# Substitutions in a minibinder against a PsbP C-terminal domain-containing protein

The target, a PsbP C-terminal domain-containing protein from an Acidobacteriota bacterium: MRPSNLLLFVFLLFCAAATSGQQKRVSAPTPAAAKRPAAPAAGATRAIDTSRWKIYRSKKYEFEVKYPEAWIVNPGSGTGVDFIAIAKPYEAGEPHIAVTLAIQPNENPKKLSVKEWFAAQLRRLKATPESQGSVTIGGQPGMFMENTNNFGTQHDTFTLLHETDVLSFSYTRPGPFDPTCAAIVSSFRIVK

The starting binder, 64 residues long: MEDREVTLDYKGLKLNIKVTKVENEDVYVVSINYRKGGFIIPYVFLVKTDENVEKVVERVLKEL

Backbone model:
């Protein structure tokens, strides 16, 4: 009877959330008077020595990602994984230093380019990120965006696997490990 | 405790909550993910194993 705590847990949280009544859209409009390409932080990632990092390998999706030796891998069910720094001291419930990798199988069934897929999502959601742009990740096209929420500025990077599957990386900034988080993301590579 | 994971709809969002005990540490990792269109929006935080995980997650969800 292993799942009973989660079921009770979900029930209590679901009821509490239902009383809120008001939700903001995912992308709050922000006056983007100037495009901020600083989010691609390319200069910051060049300072990180990854020679002793561990490797996360997905055989199914044919990729690898490096992460620091002292970080932990929290495997997600199905297709998600978190790379987490246990930094002490920490406060329960406050954002912790993590890079989340998620894979959404068949989210791009029409085999759009990542740029076209990304634009289609923004149009569907009527969303305007605070910043966005093209990037190269793992030698292939990607898109990034940033949006600020109650926990900080979330940095998202998207690319495609096998044309139909969407891979995303996410982390929250600012924080003491921003260059490390960016280095985890930029370590992504396709392997065979 | 093994990993615990629940998926539910929350005000039009597909909400996923996973609680994992970290081996050799006295913490749970809580990963909350929800979908907005084709985007995944994650939030990751820690809870000590001697704290009430349900209350901490409830507090976090009120901030979403």
């Amino acid at each position: 009877m292993r799942p009973s705590n989660l079921l009770l847990f979900v029930f209590l949280l679901f009821c509490a959330a239902a009383t809120s009544g008001q939700q903001k859209r995912v992308s709050a409009p922000t006056p983007a008077a100037a495009k901020r390409p600083a989010a691609p932080a390319a200069g910051a990632t060049r300072a990180i020595d990854t020679s002793r990092w561990k490797i996360y390998r997905s055989k199914k999706y044919e990729f690898e990602v490096k992460y620091p030796e002292a970080w932990i891998v929290n495997p997600g069910s199905g297709t998600g994984v978190d790379f987490i720094a246990i930094a002490k001291p920490y406060e329960a419930g406050e954002p912790h230093i993590a890079v989340t990798l998620a894979i959404q199988p068949n989210e791009n069934p029409k085999k759009l380019s990542v740029k076209e897929w990304f634009a289609a999502q923004l149009r569907r959601l009527k969303a305007t990120p605070e910043s966005q742009g093209s990037v190269t990740i793992g030698g292939q096209p990607g898109m990034f965006m940033e949006n600020t929420n109650n926990f900080g500025t979330q940095h998202d990077t998207f690319t495609l696997l096998h044309e139909t599957d969407v891979l995303s990386f996410s982390y929250t900034r600012p924080g003491p490990f921003d260059p490390t988080c960016a280095a985890i993301v930029s370590s992504f590579r396709i392997v065979k | 405790m093994e990993d615990r994971e629940v998926t539910l709809d929350y005000k039009g969002l597909k909400l996923n909550i996973k609680v994992t005990k970290v081996e050799n540490e006295d913490v749970y990792v809580v990963s909350i993910n929800y979908r907005k269109g084709g985007f995944i929006i994650p939030y990751v935080f820690l809870v000590k194993t001697d704290e009430n995980v349900e209350k901490v997650v409830e507090r976090v969800l009120k901030e979403l």

The site spans a sheet of the target, with its adjoining loops and a helix. The binder's fourth strand lies across it, pairing with the backbone of target His96 and setting binder Phe39 among target Trp117, Phe118, Leu122, Leu125, Met145 and Phe158. The second and third strands meet a polar patch around target Asn74 and Asp82, while the binder's helix approaches target Ala92, Gly93 and Phe151.

All structures and binding outcomes here come from computation, with nothing measured. Each mutant is built on and compared with the reference, the best design up to that point.

## 1. Position 18

We put valine in place of Lys18, a second-strand residue that hydrogen-bonds to the backbone of target Pro75 and rests on Gly76. The resulting complex is predicted to be about as tight as the reference, which stays. The binder shifts and valine lies against target Gly76 and Ser77, so the hydrogen bond seems dispensable.

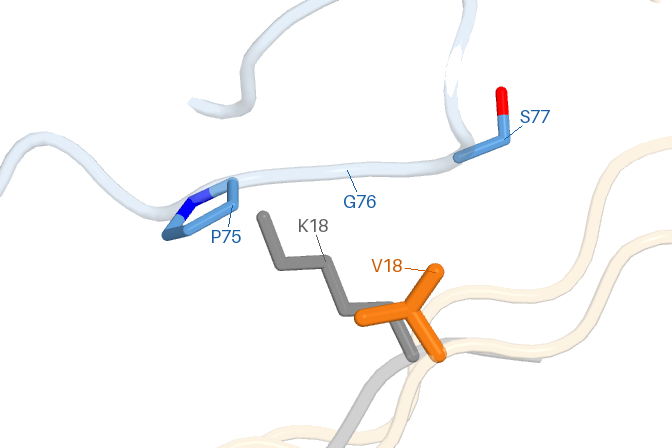
Valine in place of Lys18 near target Pro75, Gly76 and Ser77, with the old side chain gray, the new one orange and target residues blue. The close-ups each come from a single predicted structure, whose polar contacts are dashed; a bond that most other predictions lack is treated as absent in the text.

## 2. Positions 19, 25 and 39

This mutant has tyrosine in place of Val19 and alanine in place of both Glu25 and Phe39. Val19 has no steady target contact, Glu25 forms a salt bridge with target Lys88, and Phe39 fills the hydrophobic pocket.

Predicted affinity stands far below the reference, and the mutant is dropped. No reliable bound structure emerges. Emptying the pocket is the likeliest cause, though the other substitutions may contribute.

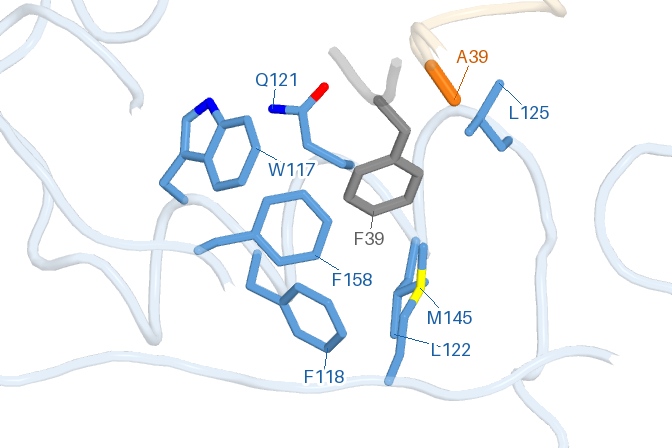
Alanine in place of Phe39, laid onto the earlier pose, with target Trp117, Phe118, Leu122 and Met145.

## 3. Positions 6 and 27

Here we have isoleucine in place of Val6, which lacks a steady contact, and glutamate in place of Val27, a loop residue against target Tyr90. In the prediction this mutant underperforms the reference, and it is set aside.

Ile6 touches target Leu6 and Glu27 hydrogen-bonds to target Tyr90, but the binder moves, parting its Ile40 from target Ala102 and its Lys48 from Tyr90. The new bond may not repay the lost packing.

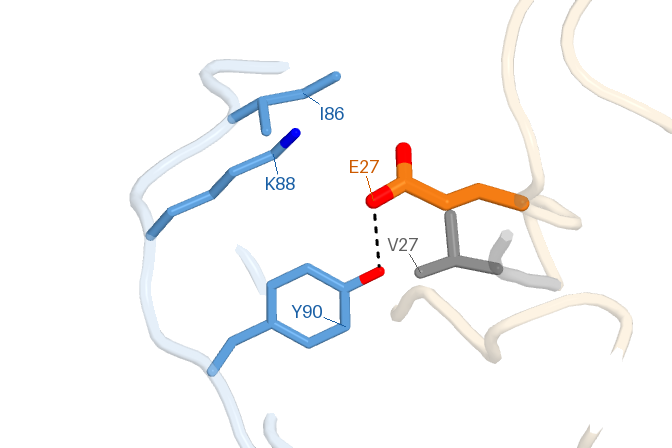
Glutamate in place of Val27, with target Ile86, Lys88 and Tyr90.

## 4. Positions 35 and 40

We try lysine in place of Arg35, which hydrogen-bonds to target Gln104 and pairs with Glu107, and leucine in place of Ile40, which sits on target Ala102 and Gln104. If both are introduced, binding is expected to improve, and this becomes the reference.

Lysine keeps both polar interactions, leucine only grazes its neighbors, and binder Asn16 gains a hydrogen bond to target Ser77. These contacts do not clearly explain the gain.

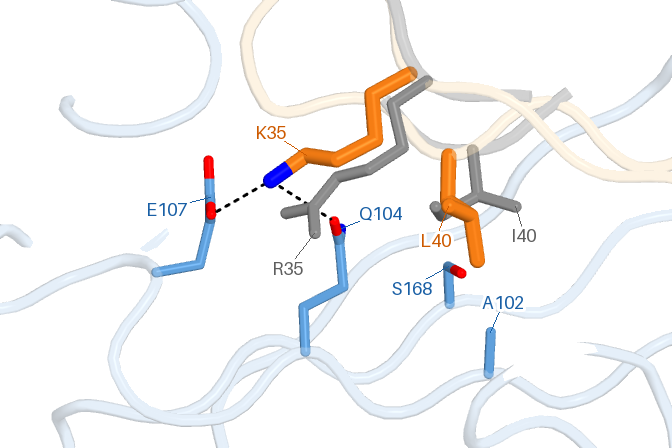
Leucine in place of Ile40 and lysine in place of Arg35, with target Ala102, Gln104 and Glu107.

## 5. Positions 31 and 63

Next come alanine in place of Ser31, which hydrogen-bonds to target Asp82, and glutamine in place of Glu63, a helix residue touching target Asn150 and Phe151. The modelled association is about as strong as in the reference, so neither is kept.

Gln63 preserves the backbone hydrogen bond to Asn150 and the packing on Phe151, suggesting that charge is unnecessary there. The bond to Asp82 goes, as does one from binder Asn33 to target Ser77, at little apparent cost.

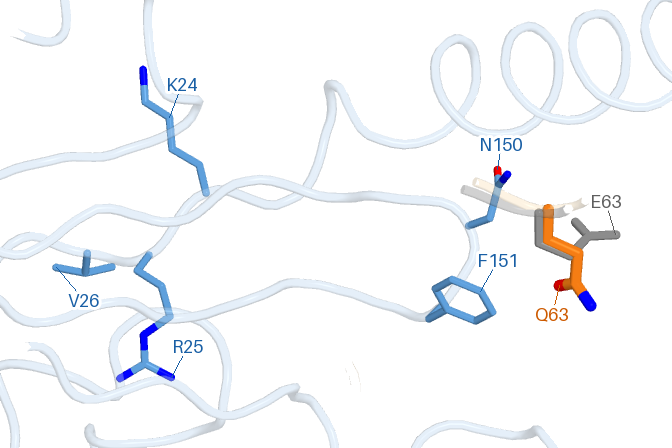
Glutamine in place of Glu63, with target Asn150 and Phe151.

## 6. Positions 35 and 51

We put glutamate in place of Lys35, the partner of target Gln104 and Glu107, and asparagine in place of Glu51, which brushes target Ala92. The complex is predicted to be far looser, and the reference stands.

Neither new residue holds a contact, and the shifted binder loses hydrogen bonds to target Ser77, Gly93 and Gln121. The charge reversal is the main suspect, since it turns attraction to Glu107 into repulsion.

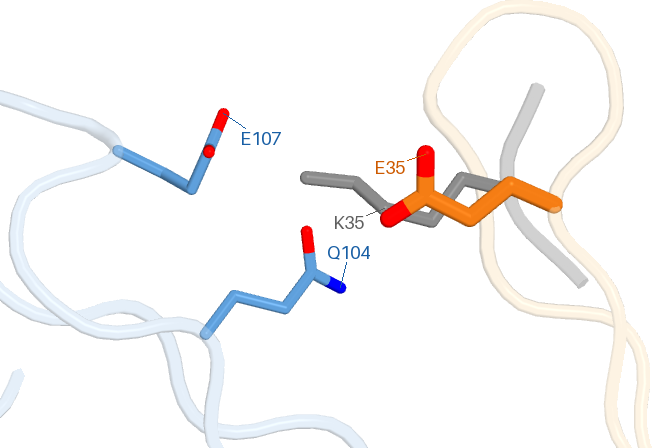
Glutamate in place of Lys35, with target Gln104 and Glu107.

## 7. Positions 6, 44 and 46

This mutant carries methionine in place of Val6, asparagine in place of Val44 and phenylalanine in place of Leu46. Val6 has no steady partner. On the fourth strand, Val44 covers target Ala98, and Leu46 nestles among target Ile86, Tyr90 and His96.

Computed affinity falls below the reference, so we leave these behind. Backbone pairing survives and Asn44 hydrogen-bonds to target Thr100, but packing on Ala98 and Ile86 disappears, along with hydrogen bonds elsewhere. Met6 finds no partner. The strand may fit best with aliphatic side chains here.

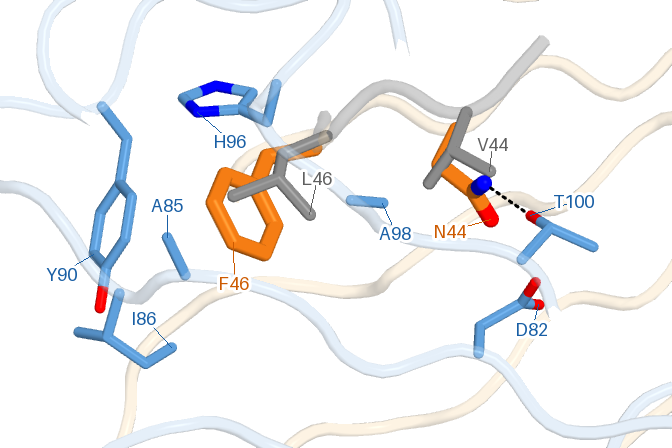
Phenylalanine in place of Leu46 and asparagine in place of Val44, with target Ile86, Tyr90, His96, Ala98 and Thr100.

## 8. Positions 31, 52 and 59

We introduce asparagine in place of Ser31, glutamate in place of Asn52 and leucine in place of Arg59. Ser31 bonds to target Asp82. In the helix, Asn52 has no steady contact and Arg59 bonds to the backbone of target Ala92.

The mutant's predicted binding outperforms the reference, and all three carry forward. Asn31 retains Asp82, Glu52 meets Ala92, and Leu59 lies on target Gly93 and Phe151. As the binder shifts, its Phe45 gains target Glu94, Pro95 and Phe151, while its Thr20 and Tyr43 lose contacts. This repacking may explain the gain, but no single substitution can take the credit.

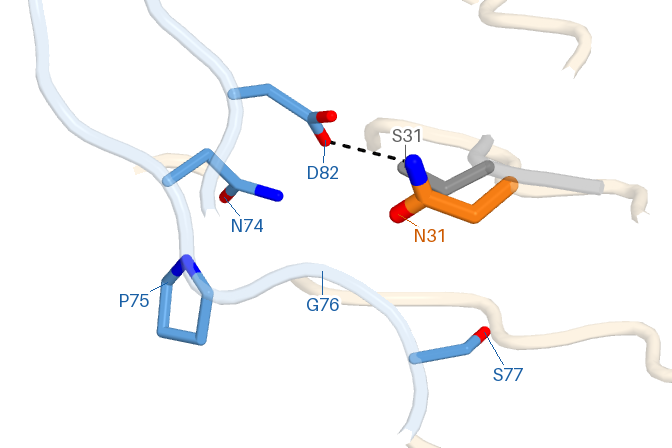
Asparagine in place of Ser31, with target Asn74, Ser77 and Asp82.

## 9. Positions 25 and 36

Now we have lysine in place of Glu25, which at this stage just grazes target Ile86, and arginine in place of Lys36, which leans on target Leu125. With these, binding is expected to stay about the same, and the reference remains. Lys25 makes no steady contact and Arg36 keeps Leu125, so both positions look peripheral.

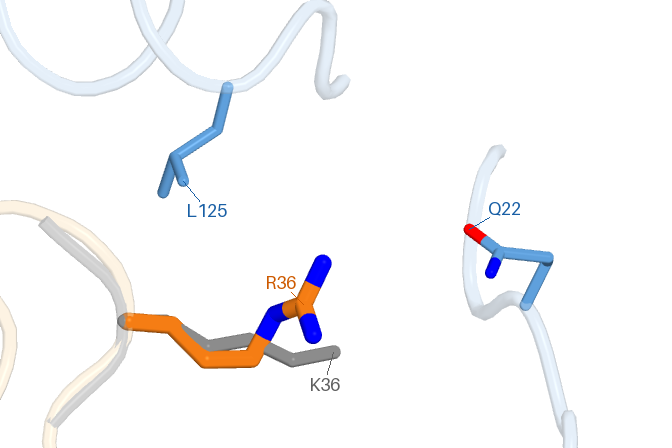
Arginine in place of Lys36 near target Gln22 and Leu125, with the old binder laid onto the new pose.

## 10. Positions 36, 38 and 52

We try phenylalanine in place of Lys36, glutamine in place of Gly38 and valine in place of Glu52. Lys36 touches target Leu125 and Glu52 touches target Ala92, while the loop backbone at Gly38 hydrogen-bonds to target Gln104 and Gln121.

The modelled association is weaker than in the reference, and the mutant is discarded. Phe36 adds target Arg25, and Gln38 bonds to target Trp117 but gives up the backbone bond to Gln121. Val52 reaches target Tyr90 as binder Leu46 and Lys48 leave it. A side chain at 38 may crowd the loop, though its effect is not isolated.

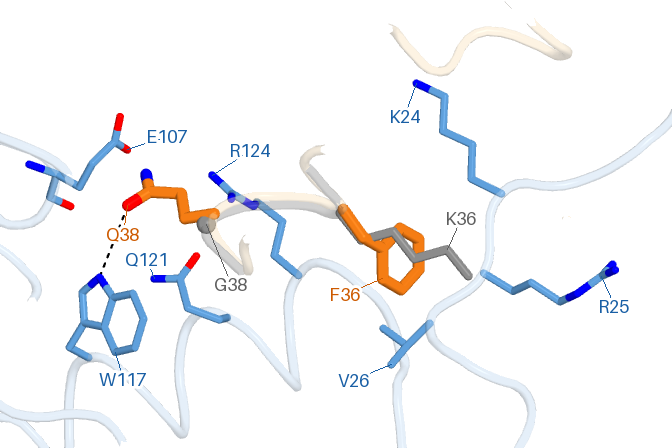
Glutamine in place of Gly38 and phenylalanine in place of Lys36 near target Arg25, Trp117 and Gln121, with the old binder laid onto the new pose.

## 11. Positions 18 and 27

This mutant has valine in place of Lys18, now bonded to the backbone of target Gly76, and methionine in place of Val27, which skims target Ile86. The predicted complex is essentially as tight as the reference, which we keep. Val18 rests on target Ser77 and Met27 hardly reaches target Tyr90. Again the lysine's hydrogen bond appears optional.

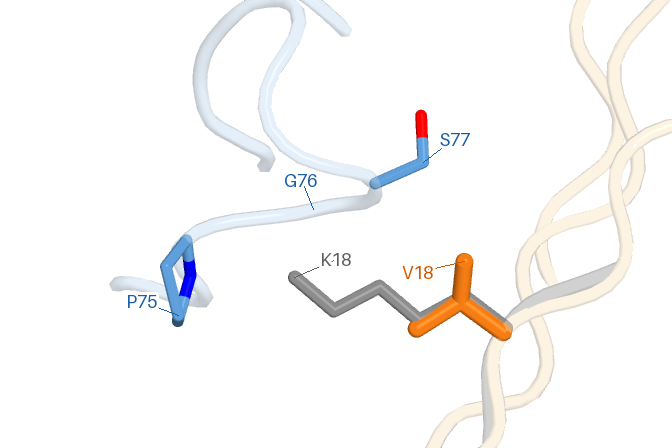
Valine in place of Lys18, with target Pro75, Gly76 and Ser77.

## 12. Positions 38 and 46

We put aspartate in place of Gly38, beside target Gln104 and Gln121, and lysine in place of Leu46, among target Ile86, Tyr90 and His96. Predicted affinity stands far below the reference, so neither is retained.

Asp38 pairs with target Arg124 but sits near the like-charged Glu107. Lys46 abandons Ile86 and His96 for the target stretch from Ala87 to Tyr90. The displaced binder also loses the bonds from its Asn31 to target Asp82 and its Lys35 to Gln104. Repulsion and lost hydrophobic packing could both contribute.

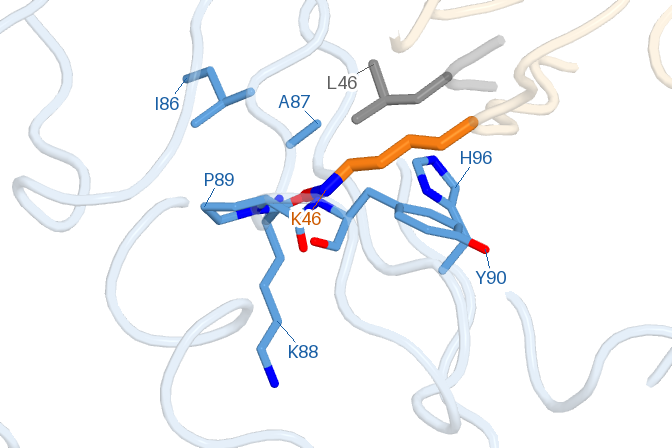
Lysine in place of Leu46, with target Ile86, Lys88, Tyr90 and His96.

## 13. Position 29

Here we have histidine in place of Val29, a third-strand residue lying on target Asn74 and Ile84. The mutant outperforms the reference in predicted binding and replaces it.

Histidine keeps that packing and adds hydrogen bonds to target Asn74 and Asp82, while binder Asn31 gains one to target Ser77. The gain belongs to this lone substitution, probably because the ring satisfies polar groups that valine cannot.

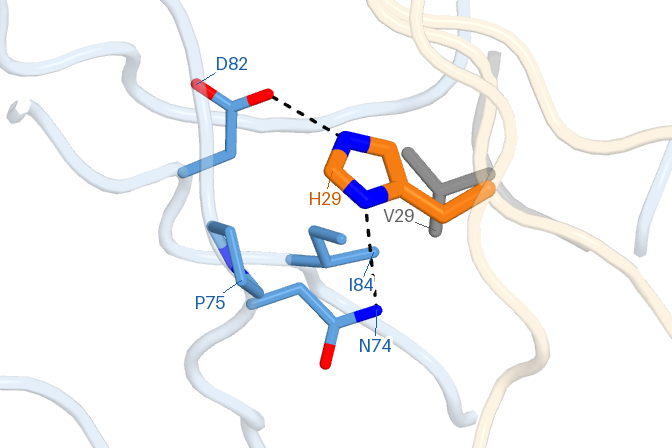
Histidine in place of Val29 near target Asn74, Asp82 and Ile84, with the old binder laid onto the new pose.

## 14. Positions 36 and 59

We try histidine in place of Lys36, on target Leu125, and lysine in place of Leu59, on target Gly93 and Phe151. If these are introduced, binding is expected to change little, and the reference holds.

Both keep their packing, and Lys59 adds a hydrogen bond to Gly93 and a salt bridge to target Glu94. Small losses around target Pro75 to Ser77 may offset those additions.

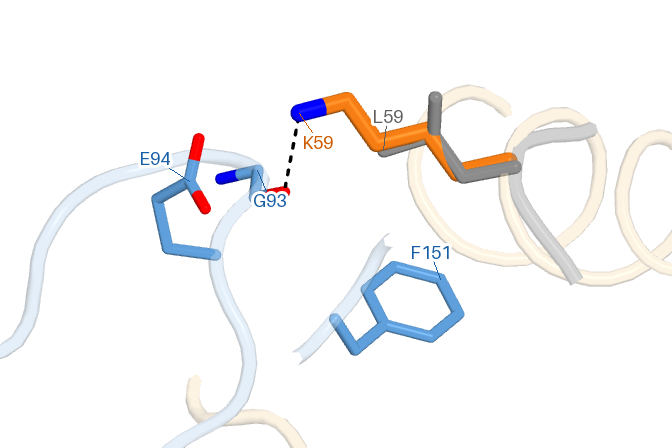
Lysine in place of Leu59, with target Gly93, Glu94 and Phe151.

## 15. Positions 36 and 59

This mutant has glutamate in place of Lys36 and alanine in place of Leu59, again at target Leu125 and at Gly93 and Phe151. The modelled association is about as strong as in the reference, which is unchanged.

Glu36 keeps Leu125 and pairs with target Arg25. Ala59 still touches Phe151, and binder Val56 takes over Gly93. Position 59 evidently need not be large, nor 36 positive.

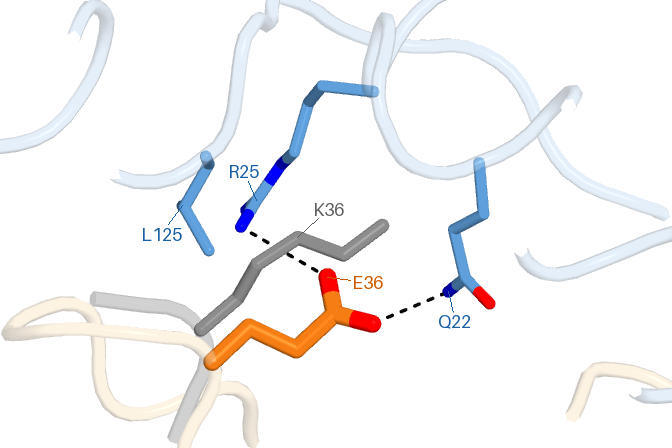
Glutamate in place of Lys36, with target Gln22, Arg25 and Leu125.

## The resulting design

The best design overall is mutant 13: MEDREVTLDYKGLKLNIKVTKVENEDVYHVNINYKKGGFLIPYVFLVKTDEEVEKVVELVLKEL

It carries His29, Asn31, Lys35, Leu40, Glu52 and Leu59. Its interface is modelled with confidence, and it is predicted to bind far better than the starting design.

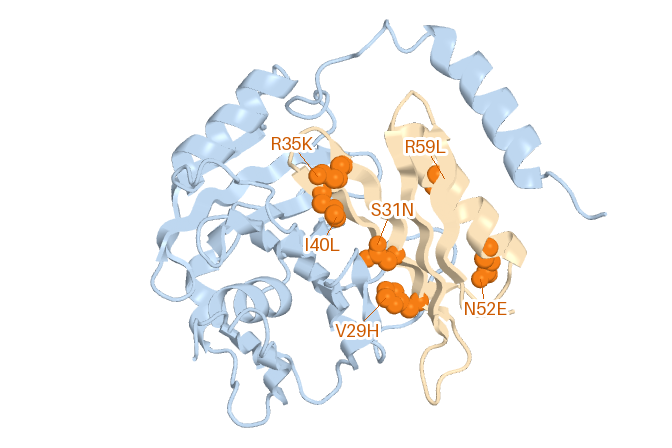
The final complex, with the target pale blue, the binder pale orange and the side chains that differ from the start as orange spheres.

## What the target wants

The predictions favor a binder with an aromatic anchor, Phe39, in the pocket by target Trp117 and Phe158, preceded by glycine at 38. They favor aliphatic residues at binder 44 and 46, over target Ala98 and Tyr90, and a positive charge at binder 35 facing target Glu107. These preferences are inferred from combined substitutions. The cleanest evidence is for histidine at binder 29, which both packs and hydrogen-bonds at target Asn74 and Asp82, with Asn31 alongside.

Binder positions 18, 36 and 59 tolerate varied chemistry, and extra salt bridges at the last two bring no evident benefit. The models argue against acidic residues near target Glu107, against shrinking Phe39 or charging position 46, and against trading established packing for a new polar contact.